Student: What chemical problem does this site on Paenibacillus cysteine dioxygenase pose?

Tutor: It mixes aromatic and aliphatic side chains with polar groups and exposed loop backbone. A binder has to cover the greasy parts without stranding hydrogen-bonding groups. The structures and binding outcomes we discuss are all computed predictions, not measurements.

Student: The target sequence is: MNGFEMLERMPGLNGNESRKAASPRTLQRWLQEWQVPAEALRREAPLPQELPYGRKVLHHSEAMDVVLVHLPPGAQTWIHDHGRSVGCAFVLEGQLSNCIYSLDSYGFPQLKKKSVIDAHEWLLAPKRQIHQMRNEGEVRTVSLHVYAPALKGTRTFYAYEDALDFVI

The starting design, a 75-residue minibinder, is: VSEELEKKQREFYEEMKKRIEKAAKEGPSQEALEELFKEVAEFAKKYGEGDQARRMIGELFSMIGELLAEINPPV

This is the structural model for those sequences.
């Protein structure tokens, strides 16, 4: 049974449950109740295409996005928020560095906190949090992400020095 | 920051803002957006001195970044 077939059993994909405002811990609870099929999902890890990391949408509705992510060694996301959505991720393989930012008086991101999340551990993304994910290890990182409502209006941010050198 | 430099910065900001808004209406490619980003970065290197310029430049980067995120939403 692959991860797509098992996704139909995930709590929160039911229209009645998904209509309530979610919290990161509610999303975590839904993933825990679903018992994330880690082995199957690791086999479906997407290769990078246009981004420096792989991204595969497993489910999309207005209420929710479920996304499988693969960061090769050294890969990272943009510094970004999730618009109006909250999020939760489960690390299926490797390690994930989660970098939390705040904006300075000019609107540029400043690193505030960095956490390393190991395989089978959780990342909670509260509303409005600005973050960047990095794979600072030597093996791939695979993670499953859930966002509620579906991702829309995501903002990206660039450290001033990186922007000037066209590091985006 | 001289008044001459401030005028140049304001003019660049207004012109670039128009170009970004036009690109947004036309459904820009990632390549087109990256070129706009590069123009802003090059201007900032030469003429980006001062608090007000830094805020305007930051806003331009943010506008372009939002469009890039619509093409490939980050996680």

Each step makes a substitution in the running best and is compared with it. What does G65I do? This glycine, in the binder's third helix, hydrogen-bonds through its backbone to target T156.

Tutor: It is predicted to destabilize the complex severely. The model finds no reliable binding arrangement, so new contacts cannot be read. Perhaps the helix lies too close to the target to admit a branched side chain.

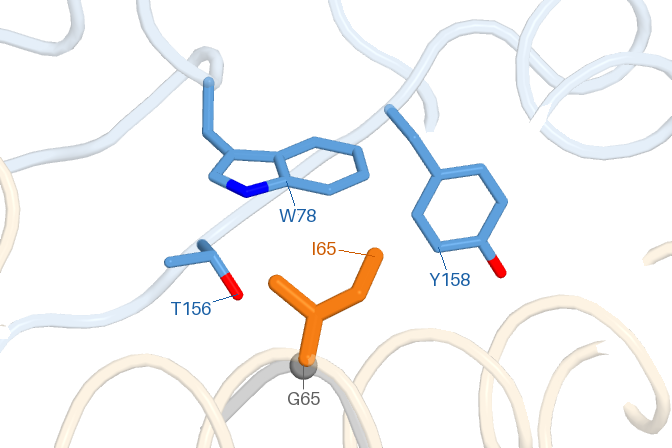
G65I near target W78, T156 and Y158, with the old side chain gray, the new one orange and target residues blue, as in all close-ups. Each close-up shows one of several predicted models, with close polar atoms joined by dashes; the description keeps to bonds found in a majority of the models.

Student: What about K45Q, in the second helix? The lysine rests against target L164 and hydrogen-bonds to its backbone.

Tutor: It ranks worse. Glutamine only grazes target L164, V167 and I168, and binder E34, F37 and A41 also lose contacts. The shorter, neutral side chain probably anchors this helix less well.

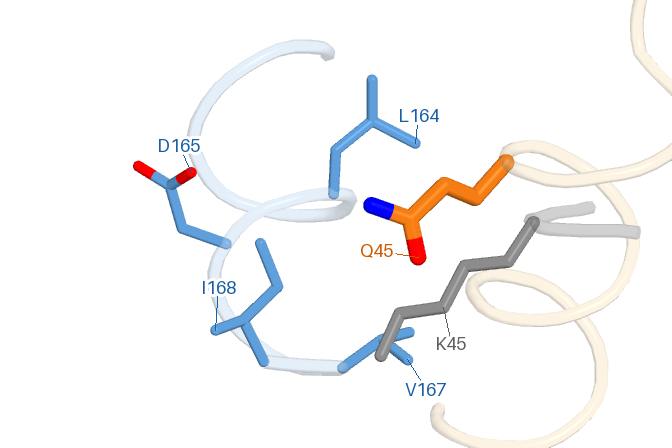
K45Q with target L164, D165, V167 and I168.

Student: And K45M, replacing that same lysine on target L164?

Tutor: It comes out behind in the prediction. Methionine lies against target V167, but the hydrogen bond and the same neighboring contacts disappear. Both replacements lack lysine's charged tip, which may be what matters.

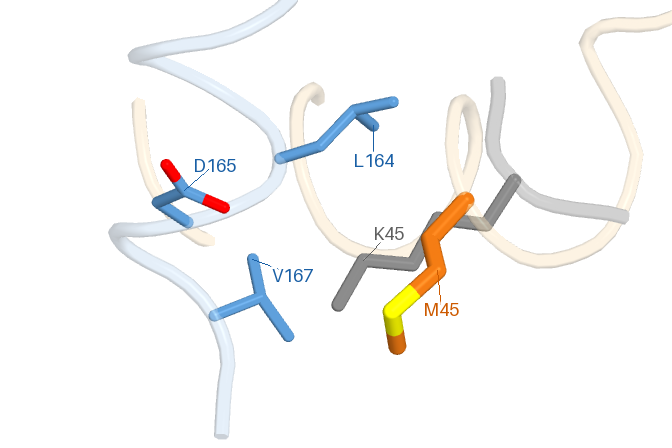
K45M with target L164, D165 and V167.

Student: Next door, binder A44 only brushes target Y160 and L164. What does A44M do?

Tutor: The predicted effect is negative. Methionine reaches target A163, but binder E34 and K38 leave target F166, and binder F37 leaves I168. The new contact may come at the cost of the helix's overall fit.

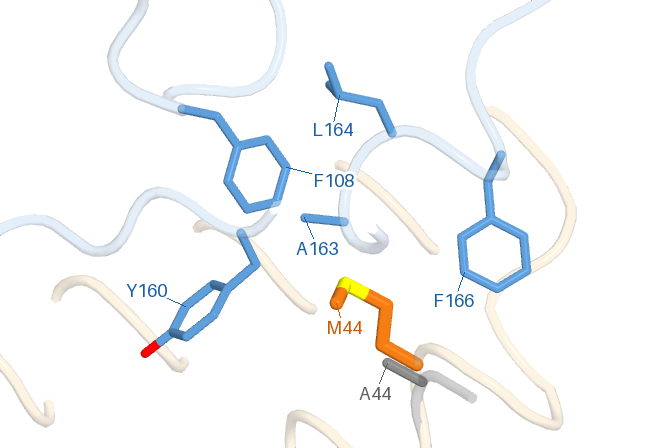
A44M with target F108, Y160, A163, L164 and F166.

Student: How does G65F fare, at the glycine bonded to target T156?

Tutor: It ranks far worse, again without a trustworthy model of the complex. With both a branched and an aromatic side chain faring badly, lack of room is the likely explanation.

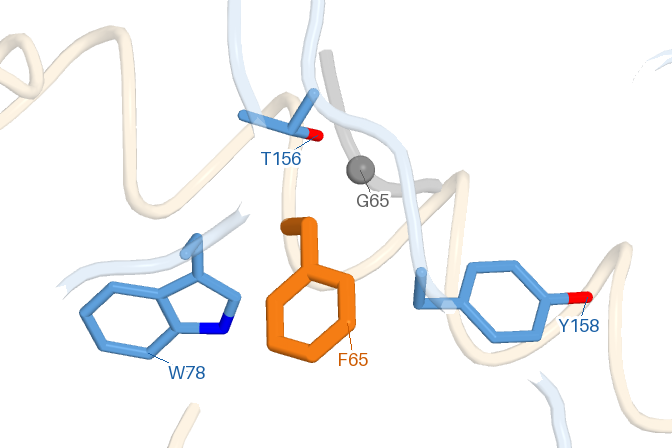
G65F with target W78, T156 and Y158.

Student: Binder F37, in the second helix, nestles against target Y158, A163, F166 and I168. What happens with F37W?

Tutor: It is less likely to bind, by the model. Tryptophan keeps those partners and adds a hydrogen bond to the backbone of target A163, so the contacts don't explain the loss. The larger ring may fit awkwardly.

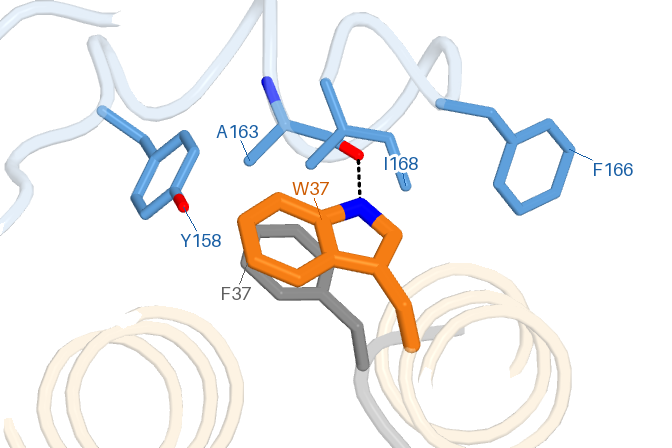
F37W with target Y158, A163, F166 and I168.

Student: In the binder's terminal loop, N72 touches target L51. What about N72H?

Tutor: It is predicted to stabilize the complex, and joins the running best. Histidine touches target E50 as well as L51. Its flat, polar ring may cover this loop better, although binder E34 and P74 lose contacts elsewhere.

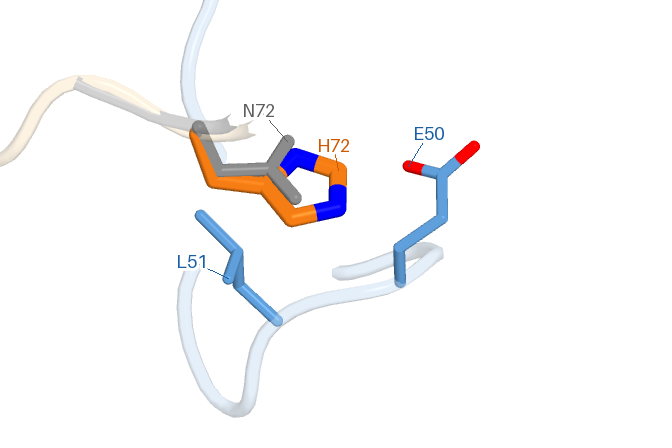
N72H with target E50 and L51.

Student: Binder R55, in the third helix, lies on target Y106 and hydrogen-bonds to the backbone of S105. What does R55A do?

Tutor: It comes out behind in the prediction. Alanine scarcely reaches Y106 and cannot form the hydrogen bond. A methyl group probably leaves too much of the tyrosine uncovered.

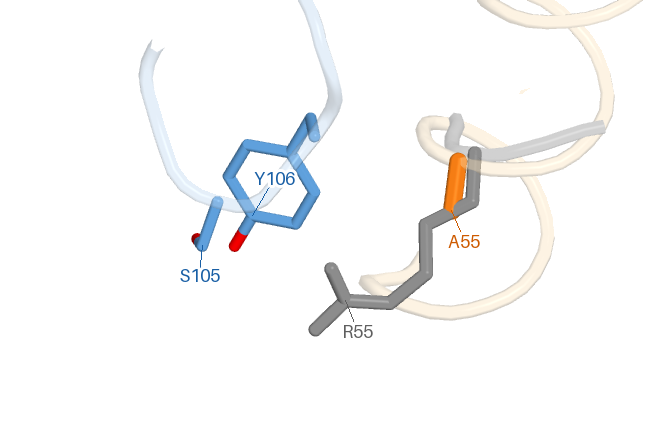
R55A with target S105 and Y106.

Student: With H72 now in the binder, what does A44M do? The alanine still just brushes target Y160 and L164.

Tutor: It ranks worse here too. This time methionine presses against both residues, but binder F37 again loses target I168. More local contact need not mean a better interface.

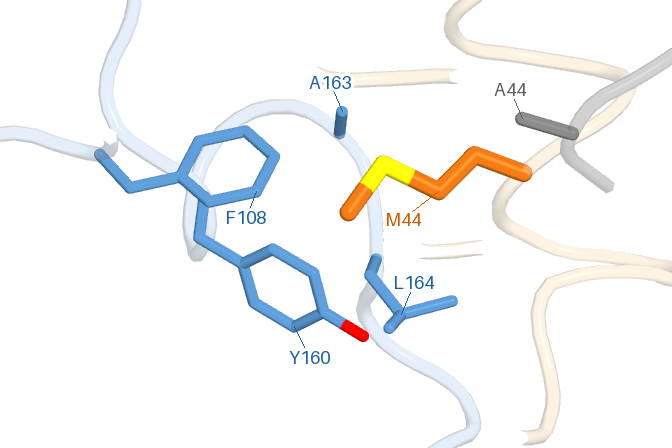
A44M in the H72 binder, with target F108, Y160, A163 and L164.

Student: Binder A69, late in the third helix, lightly touches target T154 and T156. What about A69I?

Tutor: The predicted effect is strongly negative, and the binder has no dependable placement. Isoleucine's branched shape may crowd this target loop, though there are no contacts to confirm it.

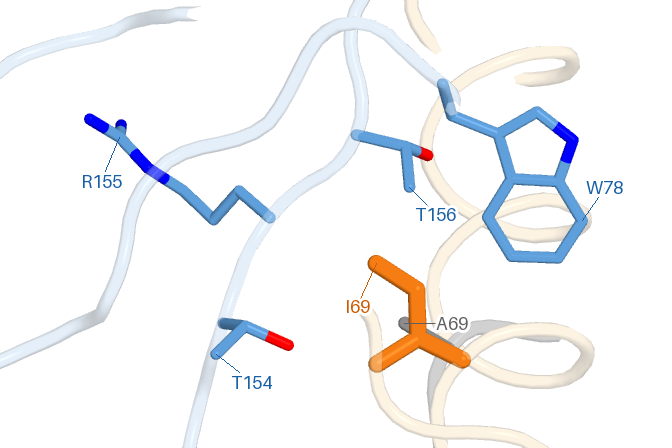
A69I with target W78, T154, R155 and T156.

Student: What does A44S do to the light contact with target Y160 and L164?

Tutor: It is predicted to destabilize the complex. Serine grazes the same residues, while binder F37 loses target I168, as it does with methionine. Alanine may suit by being at once small, nonpolar and favorable to a helix.

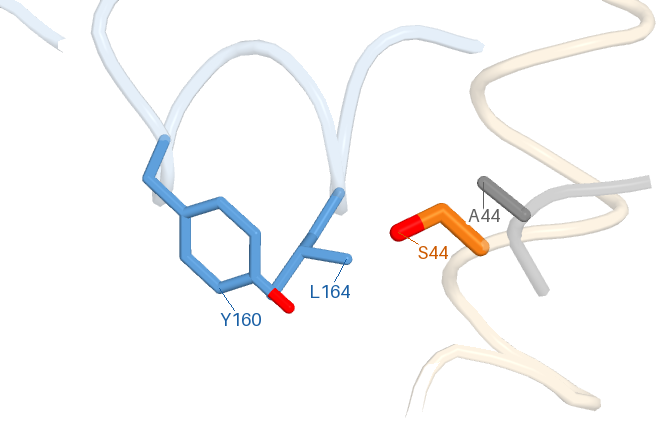
A44S with target Y160 and L164.

Student: In the second helix, binder E34 now only skims target I168. How does E34I fare?

Tutor: It ranks worse. Isoleucine makes no lasting contact with the target. The contacts explain little, but a greasy group left in solvent may be a poor trade for glutamate.

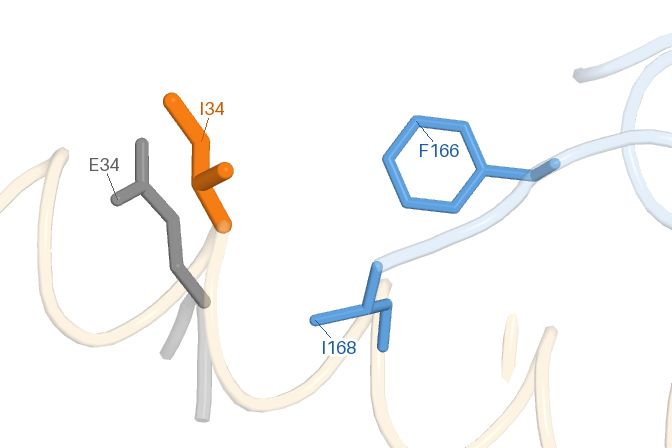
E34I with target F166 and I168.

Student: And A69P, at the alanine that lightly touches target T154 and T156?

Tutor: It comes out far ahead in the prediction and is carried forward. Proline settles against target T154 and R155, and binder F37 and F61 gain contacts with target V167 and Y158, respectively. Proline usually disrupts helices, but near this helix's end its compact ring may shape the turn into the tail while fitting where isoleucine apparently cannot.

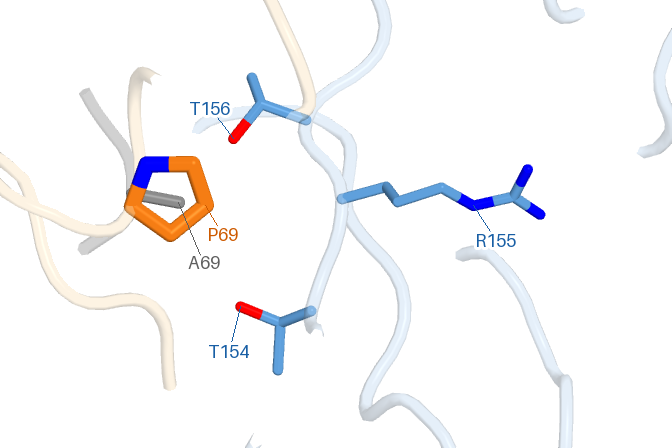
A69P with target T154, R155 and T156.

Student: Binder F37 now contacts target Y158, A163, F166, V167 and I168. What does F37L do?

Tutor: It is less likely to bind, by the model. Leucine retains only Y158 and F166, and neighboring binder residues lose contacts too. Given the tryptophan result, phenylalanine seems the best match in size and shape.

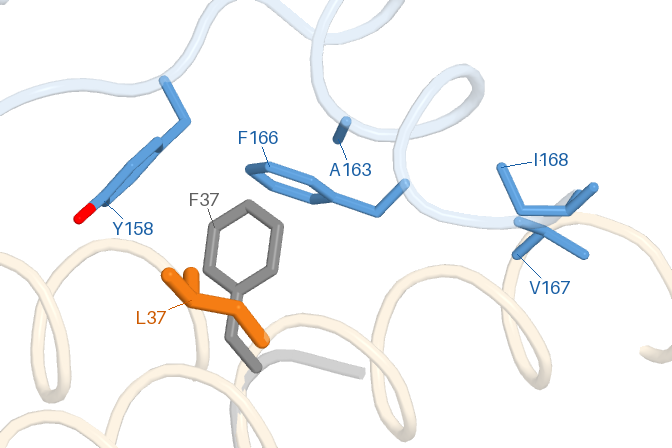
F37L with target Y158, A163, F166, V167 and I168.

Student: Binder L68, in the third helix, leans on target W78 and T156. What about L68E?

Tutor: It ranks better and enters the running best. Glutamate gives up W78, keeps T156 and hydrogen-bonds to target Y158, which binder I64 now also touches. A carboxylate is a good acceptor for a tyrosine hydroxyl, and that bond plausibly outweighs the lost hydrophobic contact.

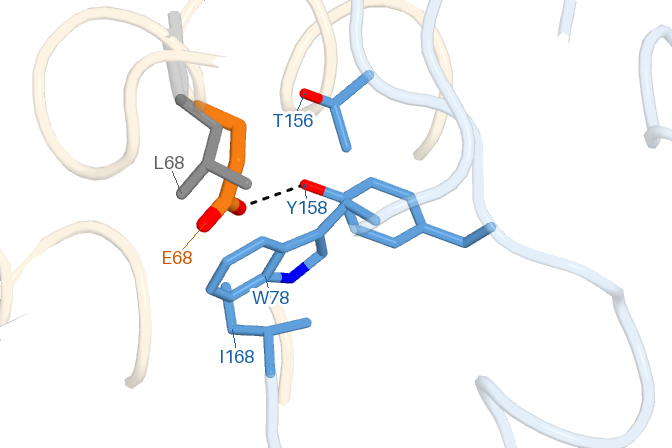
L68E with target W78, T156, Y158 and I168.

Student: What does R55Y do, given the binder arginine's contacts with target Y106 and the S105 backbone?

Tutor: The predicted effect is about neutral, so the running best keeps arginine. Tyrosine lies against Y106 without the hydrogen bond. Together with the alanine result, this suggests that covering Y106 matters more than that bond or the charge.

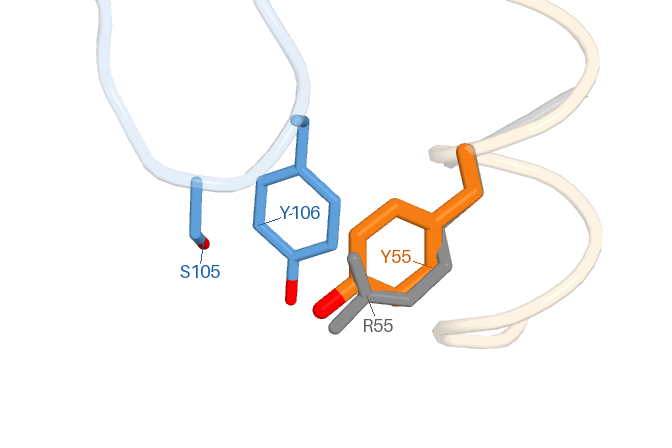
R55Y with target S105 and Y106.

Student: Which design is best overall?

Tutor: The one carrying L68E, A69P and N72H. It ranks far better than the start, and its interface is predicted with confidence.

Its sequence is: VSEELEKKQREFYEEMKKRIEKAAKEGPSQEALEELFKEVAEFAKKYGEGDQARRMIGELFSMIGELEPEIHPPV

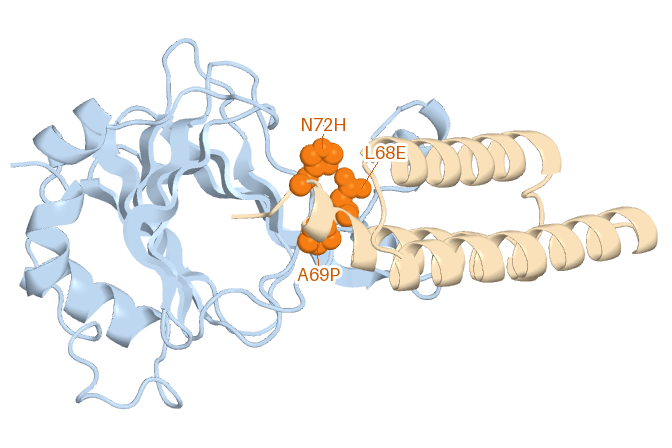
The final complex, with the target pale blue, the binder pale orange and side chains that differ from the start as orange spheres.

Student: So what does this target want from a binder?

Tutor: On the binder's second helix, the predictions favor phenylalanine at 37 against target Y158, A163 and I168, alanine at 44, and lysine at 45, which in the final model forms a salt bridge with target D165.

On the third helix, they favor a large side chain at 55 to cover target Y106, glycine at 65 against T156, glutamate at 68 to hydrogen-bond to Y158, and proline at 69 beside R155. In the tail, they favor histidine at 72, which ends up against target L51 and W78.

Binder D51, R54, F61 and the P73 to V75 tip also carry the modelled interface, with V75's backbone bonding to target H80, H82, H131 and Y147. No step tests those positions.

The predictions disfavor bulk at binder position 65, isoleucine at 34 or 69, methionine or serine at 44, neutral replacements at 45, alanine at 55, and tryptophan or leucine at 37. They favor close shape matching and well-placed polar groups over simply adding hydrophobic surface.